Q: Which surface of the target does the binder cover? The target is a bacterial ABM domain-containing protein, and the binder is an 81-residue minibinder.

Target: MARIVVAGIVEFAPEVRDEALIKGKELIEGAYTEKGCIHYLWTADLNHPGRVVVYEEWECADDLEAHLKGEWYRNMFGHLAQFNIVGAETNKFRIDRKEPVYGKDGIATAYFTDENT

Starting binder: SELTEEEKSQEFMVWLFAPISKALSQEAKDLSSEAKQEIGMELWDLMKELRAAGIEKEEALEILYEAKDELQEKYREIEAQ

Predicted complex (target, then binder):
């Protein structure tokens, strides 16, 4: 099954963004204990007060589905509901290929190795 | 058509989250963080039930406000003991 990335933004009222993240630490740590969780990041965007950038990576869709039906996901919404959320946009991406941004020569390239053969 | 059904669902959930989270944050300052988190989880469960039942967003919001008030009162009574 294909690797899944979840990425997007959640907007809070600027004055509560940091508190929401700091007090949500155990929920992030809990998600990392789940089967197939590779990354689970909720990070402050220093250039946009109130904005949180979300990045998650899951081994497969079944593992993400279990998370979305699990207690850590449910507890996250309970936690967030006590803070003023003003917007959100999160999407899932089905990944068929992942390569380092640097090639074997150490130079950054946008091209995947299978596109040049 | 500008939005897929999935995008409409995301906008629906955000439309409900914003006013509910604002109201809870403003009205329940006297409650512990633990109580507010429990209220949030119960409202999230209710929101999913309302979406599954096909309730329109405006009616869903009214139902959620009533549930919020009842839950706030419940937890105020619990924490007063």
């Amino acid at each position: 099954m294909a690797r899944i990335v979840v990425a997007g933004i959640v907007e809070f009222a600027p004055e509560v963004r940091d508190e929401a993240l700091i007090k949500g630490k155990e929920l992030i740590e809990g998600a990392y204990t789940e089967k197939g969780c590779i990354h689970y990041l909720w990070t402050a965007d220093l250039n946009h007060p109130g904005r949180v950038v979300v990045y998650e990576e899951w081994e497969c869709a079944d593992d993400l589905e279990a998370h979305l039906k699990g207690e850590w996901y449910r507890n996250m919404f309970g936690h967030l509901a006590q803070f003023n959320i003003v917007g959100a946009e999160t999407n899932k991406f089905r990944i068929d290929r992942k390569e380092p941004v640097y090639g074997k020569d150490g130079i950054a390239t946008a091209y995947f190795t299978d596109e040049n053969t | 058509s500008e939005l897929t059904e999935e995008e409409k669902s995301q906008e629906f959930m955000v439309w409900l989250f914003a006013p509910i989270s604002k109201a809870l944050s403003q009205e329940a300052k006297d409650l512990s963080s633990e109580a507010k988190q429990e209220i949030g989880m119960e409202l999230w469960d209710l929101m999913k039930e309302l979406r599954a039942a096909g309730i329109e967003k405006e009616e869903a919001l009214e139902i959620l406000y009533e549930a919020k008030d009842e839950l706030q009162e419940k937890y105020r009574e619990i924490e007063a003991q």

A: The binder's first two helices cover a target helix, the following loop and the strand beyond it. Every structure and outcome here is computed, and none is measured.

Q: Does the candidate with A18V and Q37S gain or lose affinity compared with the start?

A: It gains predicted affinity and becomes the reference, the best design so far, on which the next changes build. On helix 1, V18 packs against target I85 and V86, which alanine only grazes. On helix 2, S37 replaces packing on target H79 with a hydrogen bond to its backbone. Binder Q10 loses a hydrogen bond to target T90. Either change could explain the gain.

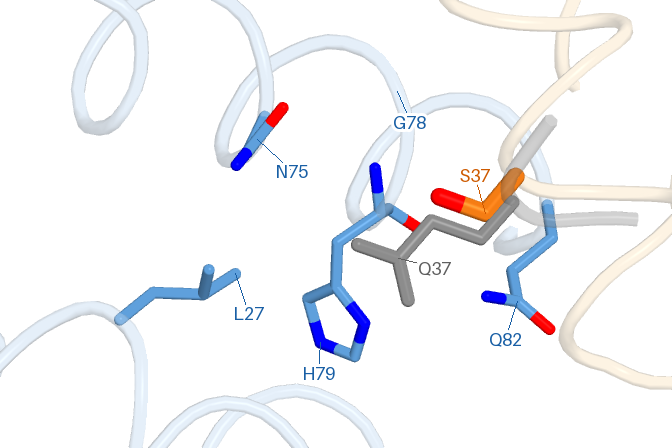
Q37S near target G78 and H79, with the old side chain gray, the new one orange and target residues blue. Dashes in these pictures mark polar contacts in a single prediction; only those that persist from model to model count as bonds in the text.

Q: Should S21H go into affinity maturation?

A: No; it seems to undermine predicted binding severely. On helix 1, S21 touches target A81 and hydrogen-bonds to the backbone of F83 and I85. Histidine leaves the binder without a reliable placement, probably because its ring cannot fit against this loop.

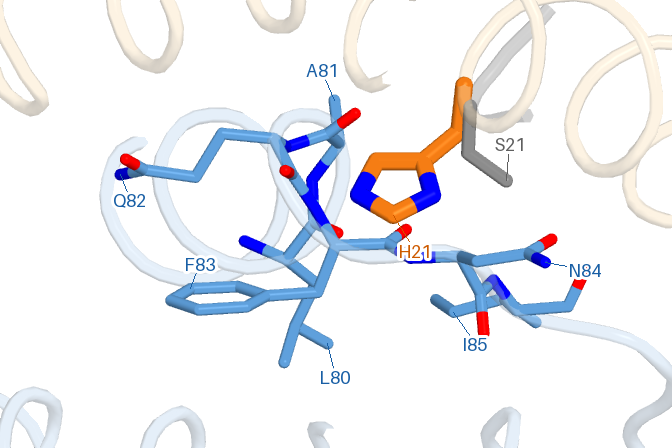
S21H laid onto the earlier pose, near target A81, F83 and I85.

Q: Tell me whether L24S with W44F affects binding.

A: It seems to: modelled binding weakens greatly, and the pose becomes uncertain. In the reference, L24 rests on target A81, and W44, on helix 2, meets target F77. Both changes remove nonpolar surface, but this candidate cannot separate their effects.

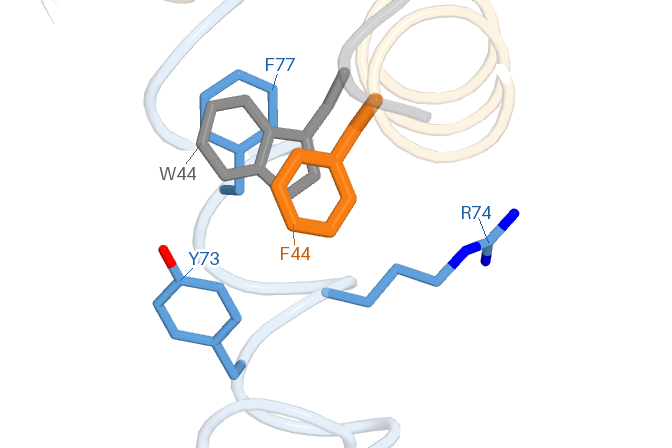
W44F beside target Y73, R74 and F77.

Q: Is S37A likely to harm binding?

A: Yes, it is predicted to be harmful. Alanine touches target G78 but lacks the hydroxyl that bonds to the H79 backbone, a plausible cause. Binder M41 also loses contact with target N75.

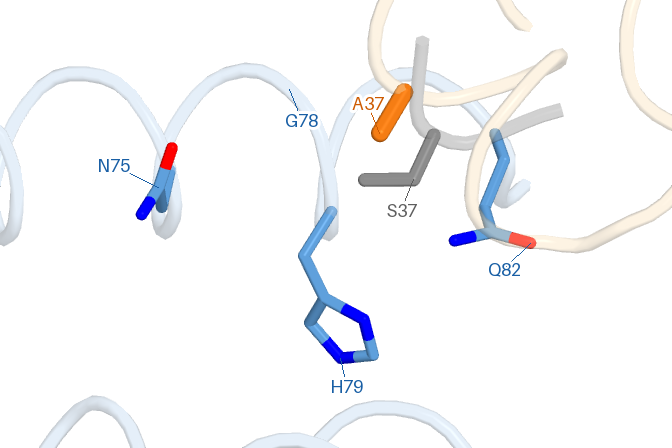
S37A beside target N75, G78 and H79.

Q: Do K22Y and S25D make the binder less effective?

A: Yes, it is expected to bind less well. Both sit on helix 1. Y22 keeps lysine's contact with target N84, while D25 keeps target F83 and adds packing and a backbone hydrogen bond at N84. These contacts don't explain the decline.

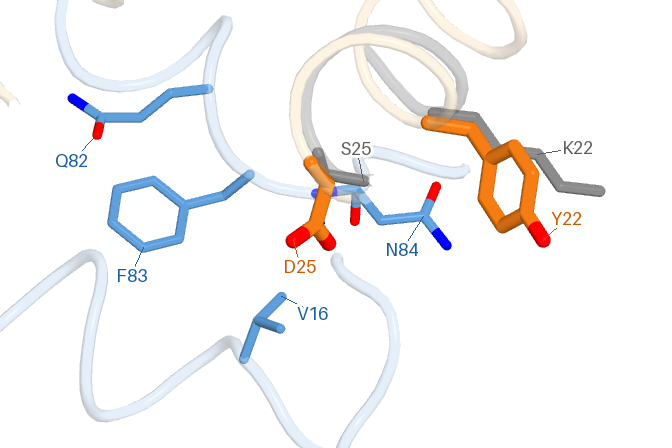
S25D and K22Y near target F83 and N84.

Q: Does the L24V candidate gain or lose affinity?

A: It loses predicted affinity. Leucine reaches from helix 1 to target A81, whereas valine only brushes A81 and Q82, suggesting that it is too short.

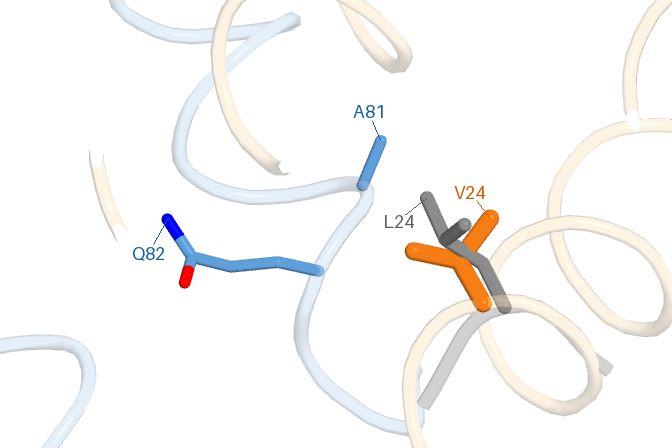
L24V beside target A81 and Q82.

Q: Is S33N worth carrying forward?

A: No; it seems to weaken computed binding. On helix 2, S33 skims target K23 and Q82, and asparagine skims only Q82. Binder L24 also loses its packing on target A81, so the cost may be indirect.

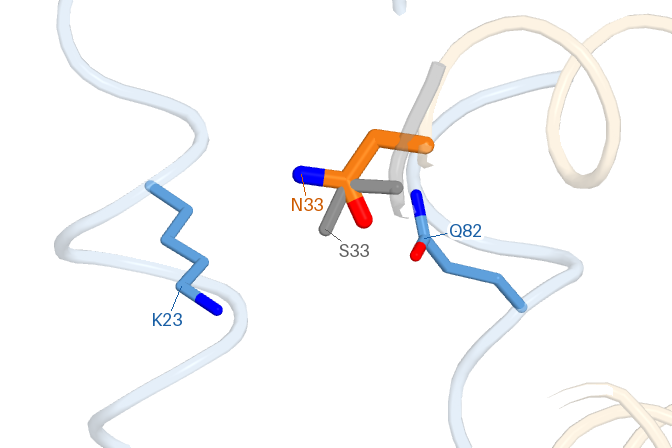
S33N near target K23 and Q82.

Q: Does P19K affect binding?

A: It seems to: predicted binding improves greatly, making this the reference. Neither residue holds a steady target contact. Proline disrupts helical hydrogen bonding, so replacing it may let helix 1 settle better. Elsewhere, binder W44 and D45 gain packing on target Y73 and R74 respectively, while binder S37 loses its bond to target H79.

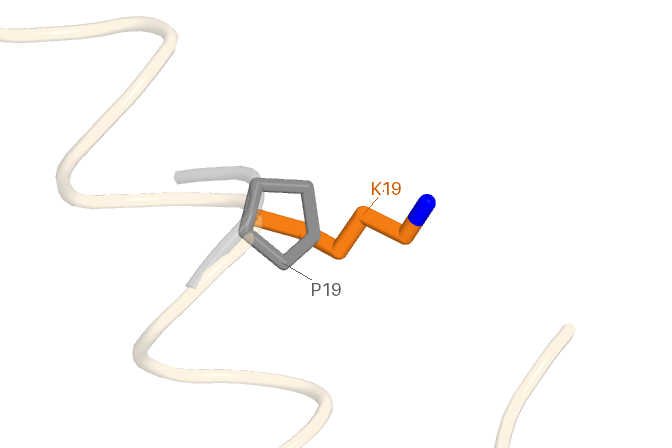
P19K, with no target residue close enough to draw.

Q: Are Q10K and S25M likely to be harmful?

A: Yes, very harmful in the prediction, which yields no dependable pose. In the reference, Q10 on helix 1 lies against target E89 and hydrogen-bonds to the T90 backbone, while S25 touches target F83. Losing the amide or crowding the loop could be responsible.

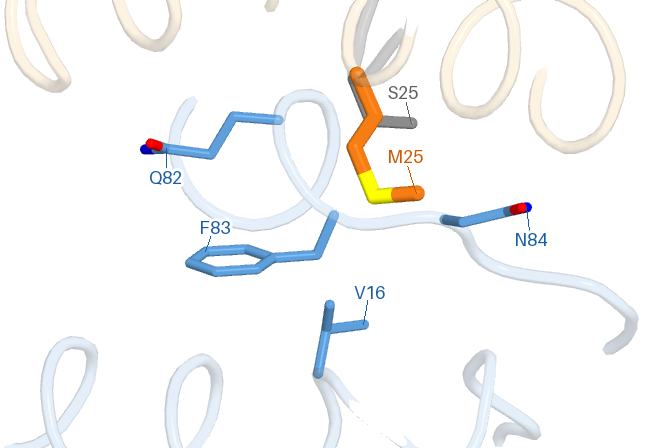
S25M near target Q82, F83 and N84.

Q: Do S25N and K36G leave the binder less effective?

A: Yes, far less effective as modelled. N25 adds target N84 to its F83 contact, but G36 gives up lysine's packing on target Q82, and binder S33 loses a hydrogen bond to Q82. Glycine may also loosen helix 2, though neither change is isolated.

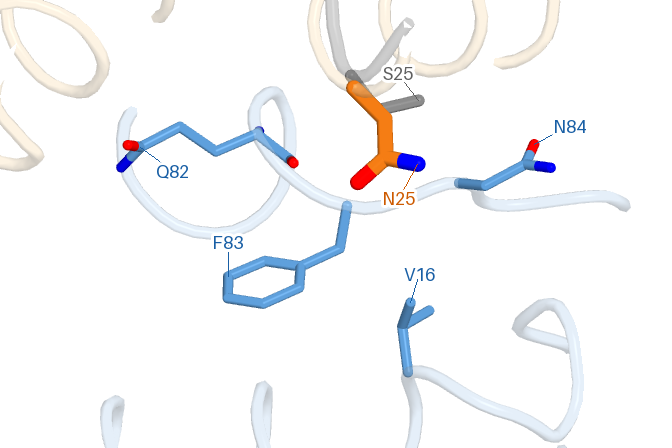
S25N near target Q82, F83 and N84.

Q: Does W44F alone gain or lose affinity?

A: Neither; predicted affinity is about the same, and the reference keeps W44. Both rings lie against target Y73 and F77, so the smaller aromatic seems sufficient. That points toward L24S in the earlier pair, although the reference has since changed.

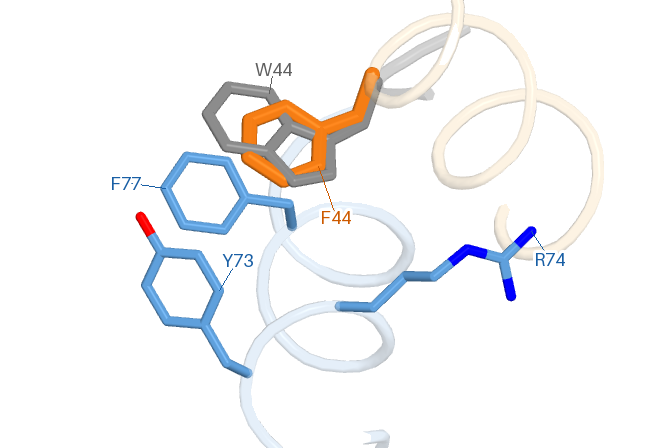
W44F beside target Y73 and F77.

Q: Should V14R and G40Q go into affinity maturation?

A: No; predicted binding suffers badly, with no trustworthy placement. V14 on helix 1 fits against target G87 and A88, while G40 on helix 2 lightly touches target G78 and A81. Long side chains at either site may hold the surfaces apart.

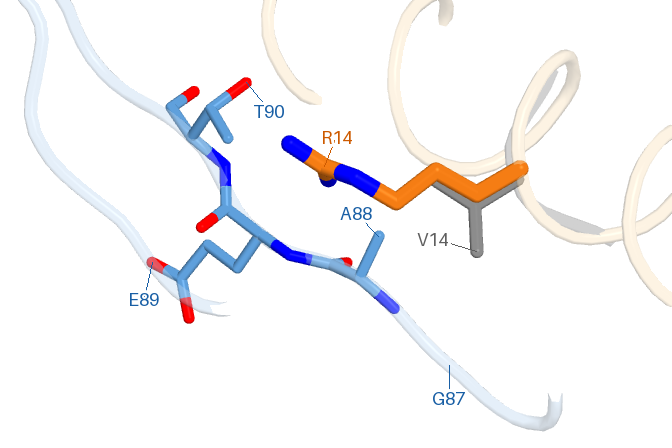
V14R laid onto the earlier pose, near target G87 and A88.

Q: Tell me whether F17I affects binding.

A: It seems to: modelled binding improves, and this becomes the reference. On helix 1, isoleucine keeps target F77 and I85 but gives up L80 and A81. Binder S21 gains packing on target I85 and loses its F83 bond, while binder V18 and L24 lose target I85 and A81 respectively. Perhaps the smaller side chain seats better; the contacts alone don't explain the gain.

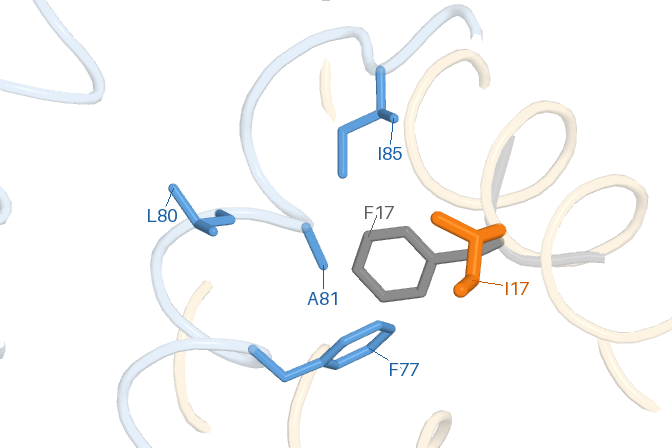
F17I among target F77, L80, A81 and I85.

Q: Is D45N likely to hurt?

A: Yes, the predicted harm is large. D45 on helix 2 forms a salt bridge with target R74, whereas asparagine makes no lasting contact. Binder W44 also loses target Y73. Since asparagine is similar in size but neutral, the charge probably matters.

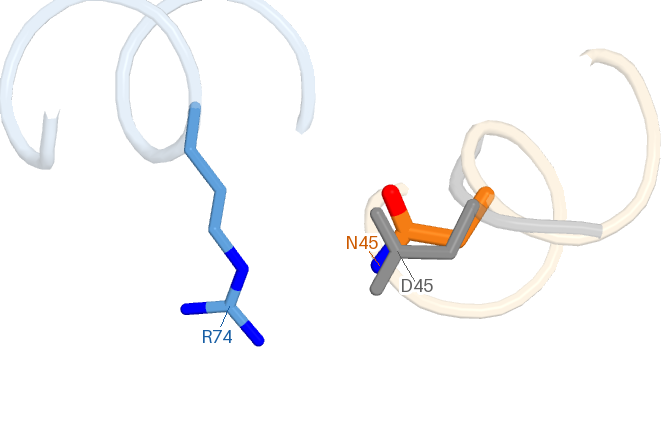
D45N beside target R74.

Q: Do S25R and K36R render the binder less effective?

A: Yes, computed binding is weaker. R36 keeps its packing on target Q82 and adds a hydrogen bond, but R25 loses target F83, retaining only N84. Arginine may be too bulky beside the loop, though either change could contribute.

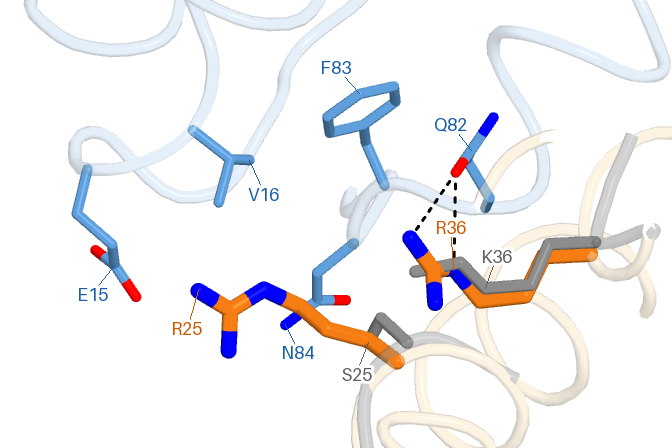
S25R and K36R near target Q82, F83 and N84.

Q: Does affinity rise or fall with V18A and S25A?

A: It is predicted to fall. A18 still meets target V86, but A25 only grazes target F83 and N84, where serine packs. Binder S21 regains its bond to the target F83 backbone, apparently without offsetting the trimmed side chains.

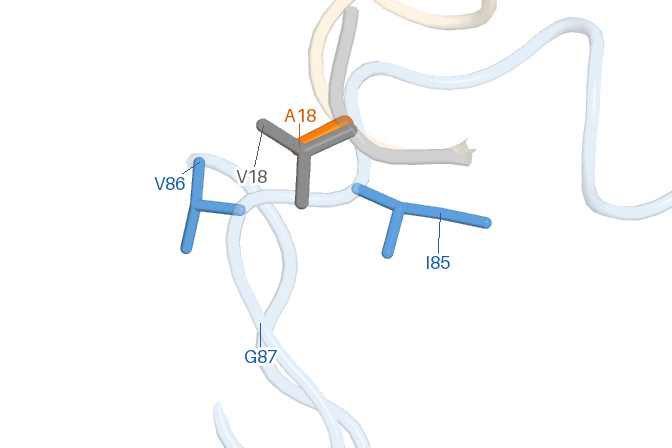
V18A beside target I85, V86 and G87.

Q: Should V18E and L24I be carried forward?

A: No; they seem to undermine modelled binding. E18 adds target I85 to its V86 contact and I24 keeps target Q82, but binder S25 loses target F83. Placing a charge against nonpolar residues, or altering the branching at position 24, may be the cost.

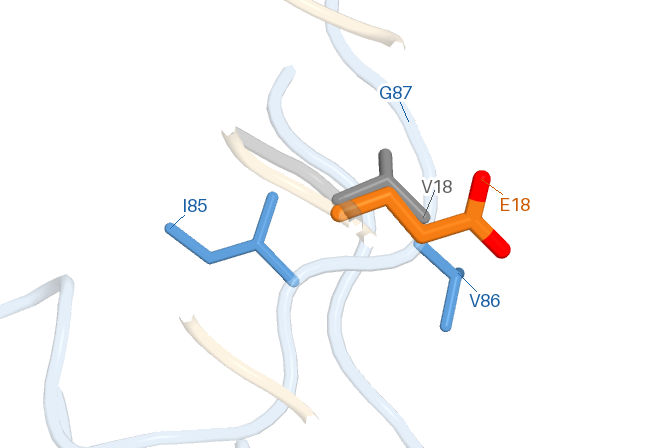
V18E beside target I85 and V86.

Q: Does V18S with W44F affect binding?

A: It seems to: predicted binding weakens. S18 retains target V86, F44 retains target Y73 and F77, and binder S21 regains its bond to target F83. Because W44F alone is about neutral in an earlier reference, losing valine's nonpolar surface is the likelier cause.

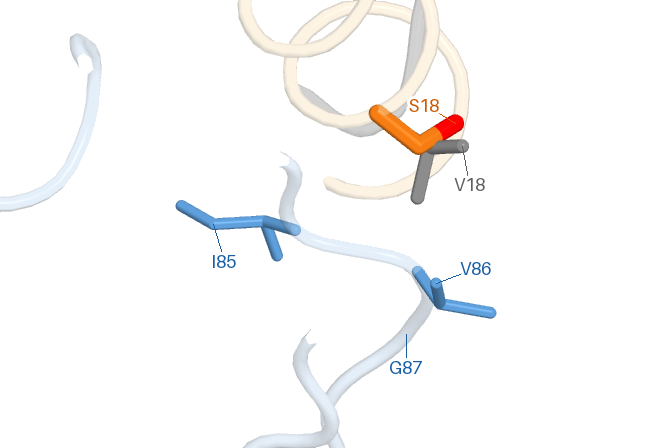
V18S beside target I85 and V86.

Q: Which design is best overall?

A: The one carrying F17I, A18V, P19K and Q37S. It is predicted to bind far better than the start, with a confidently modelled interface.

Final binder: SELTEEEKSQEFMVWLIVKISKALSQEAKDLSSEAKSEIGMELWDLMKELRAAGIEKEEALEILYEAKDELQEKYREIEAQ

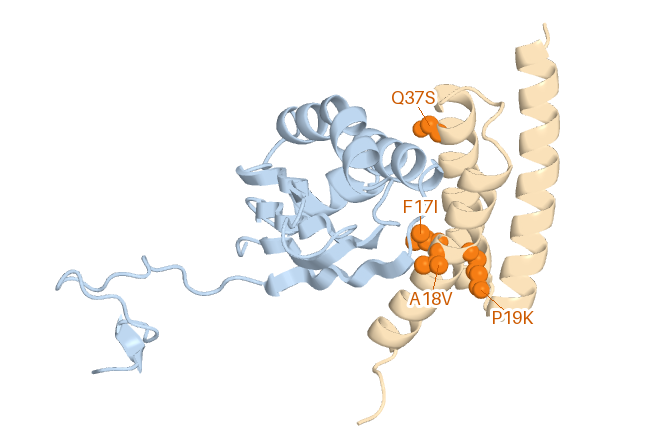
The final complex, with the target pale blue, the binder pale orange and side chains that differ from the start as orange spheres.

Q: What does this target want from a binder?

A: Along helix 1, the predictions favor compact nonpolar side chains: V14 on target G87 and A88, I17 on target F77 and I85, and V18 on target V86. Binder Q10 bonds to the target T90 backbone. Beside the target loop, they favor small polar S21 and S25, with leucine at binder position 24.

On helix 2, they favor S33 and K36 at target Q82, the S37 hydroxyl at the target H79 backbone, an aromatic at 44 against target Y73 and F77, and negatively charged D45 opposite target R74. Binder M41 and M47 add packing on the target helix.

They disfavor proline at binder position 19, bulk at 21 and a neutral amide at 45. Less certainly, since the changes come in pairs, they also disfavor polar residues at 18, glycine at 36 and long side chains at 14, 25 or 40.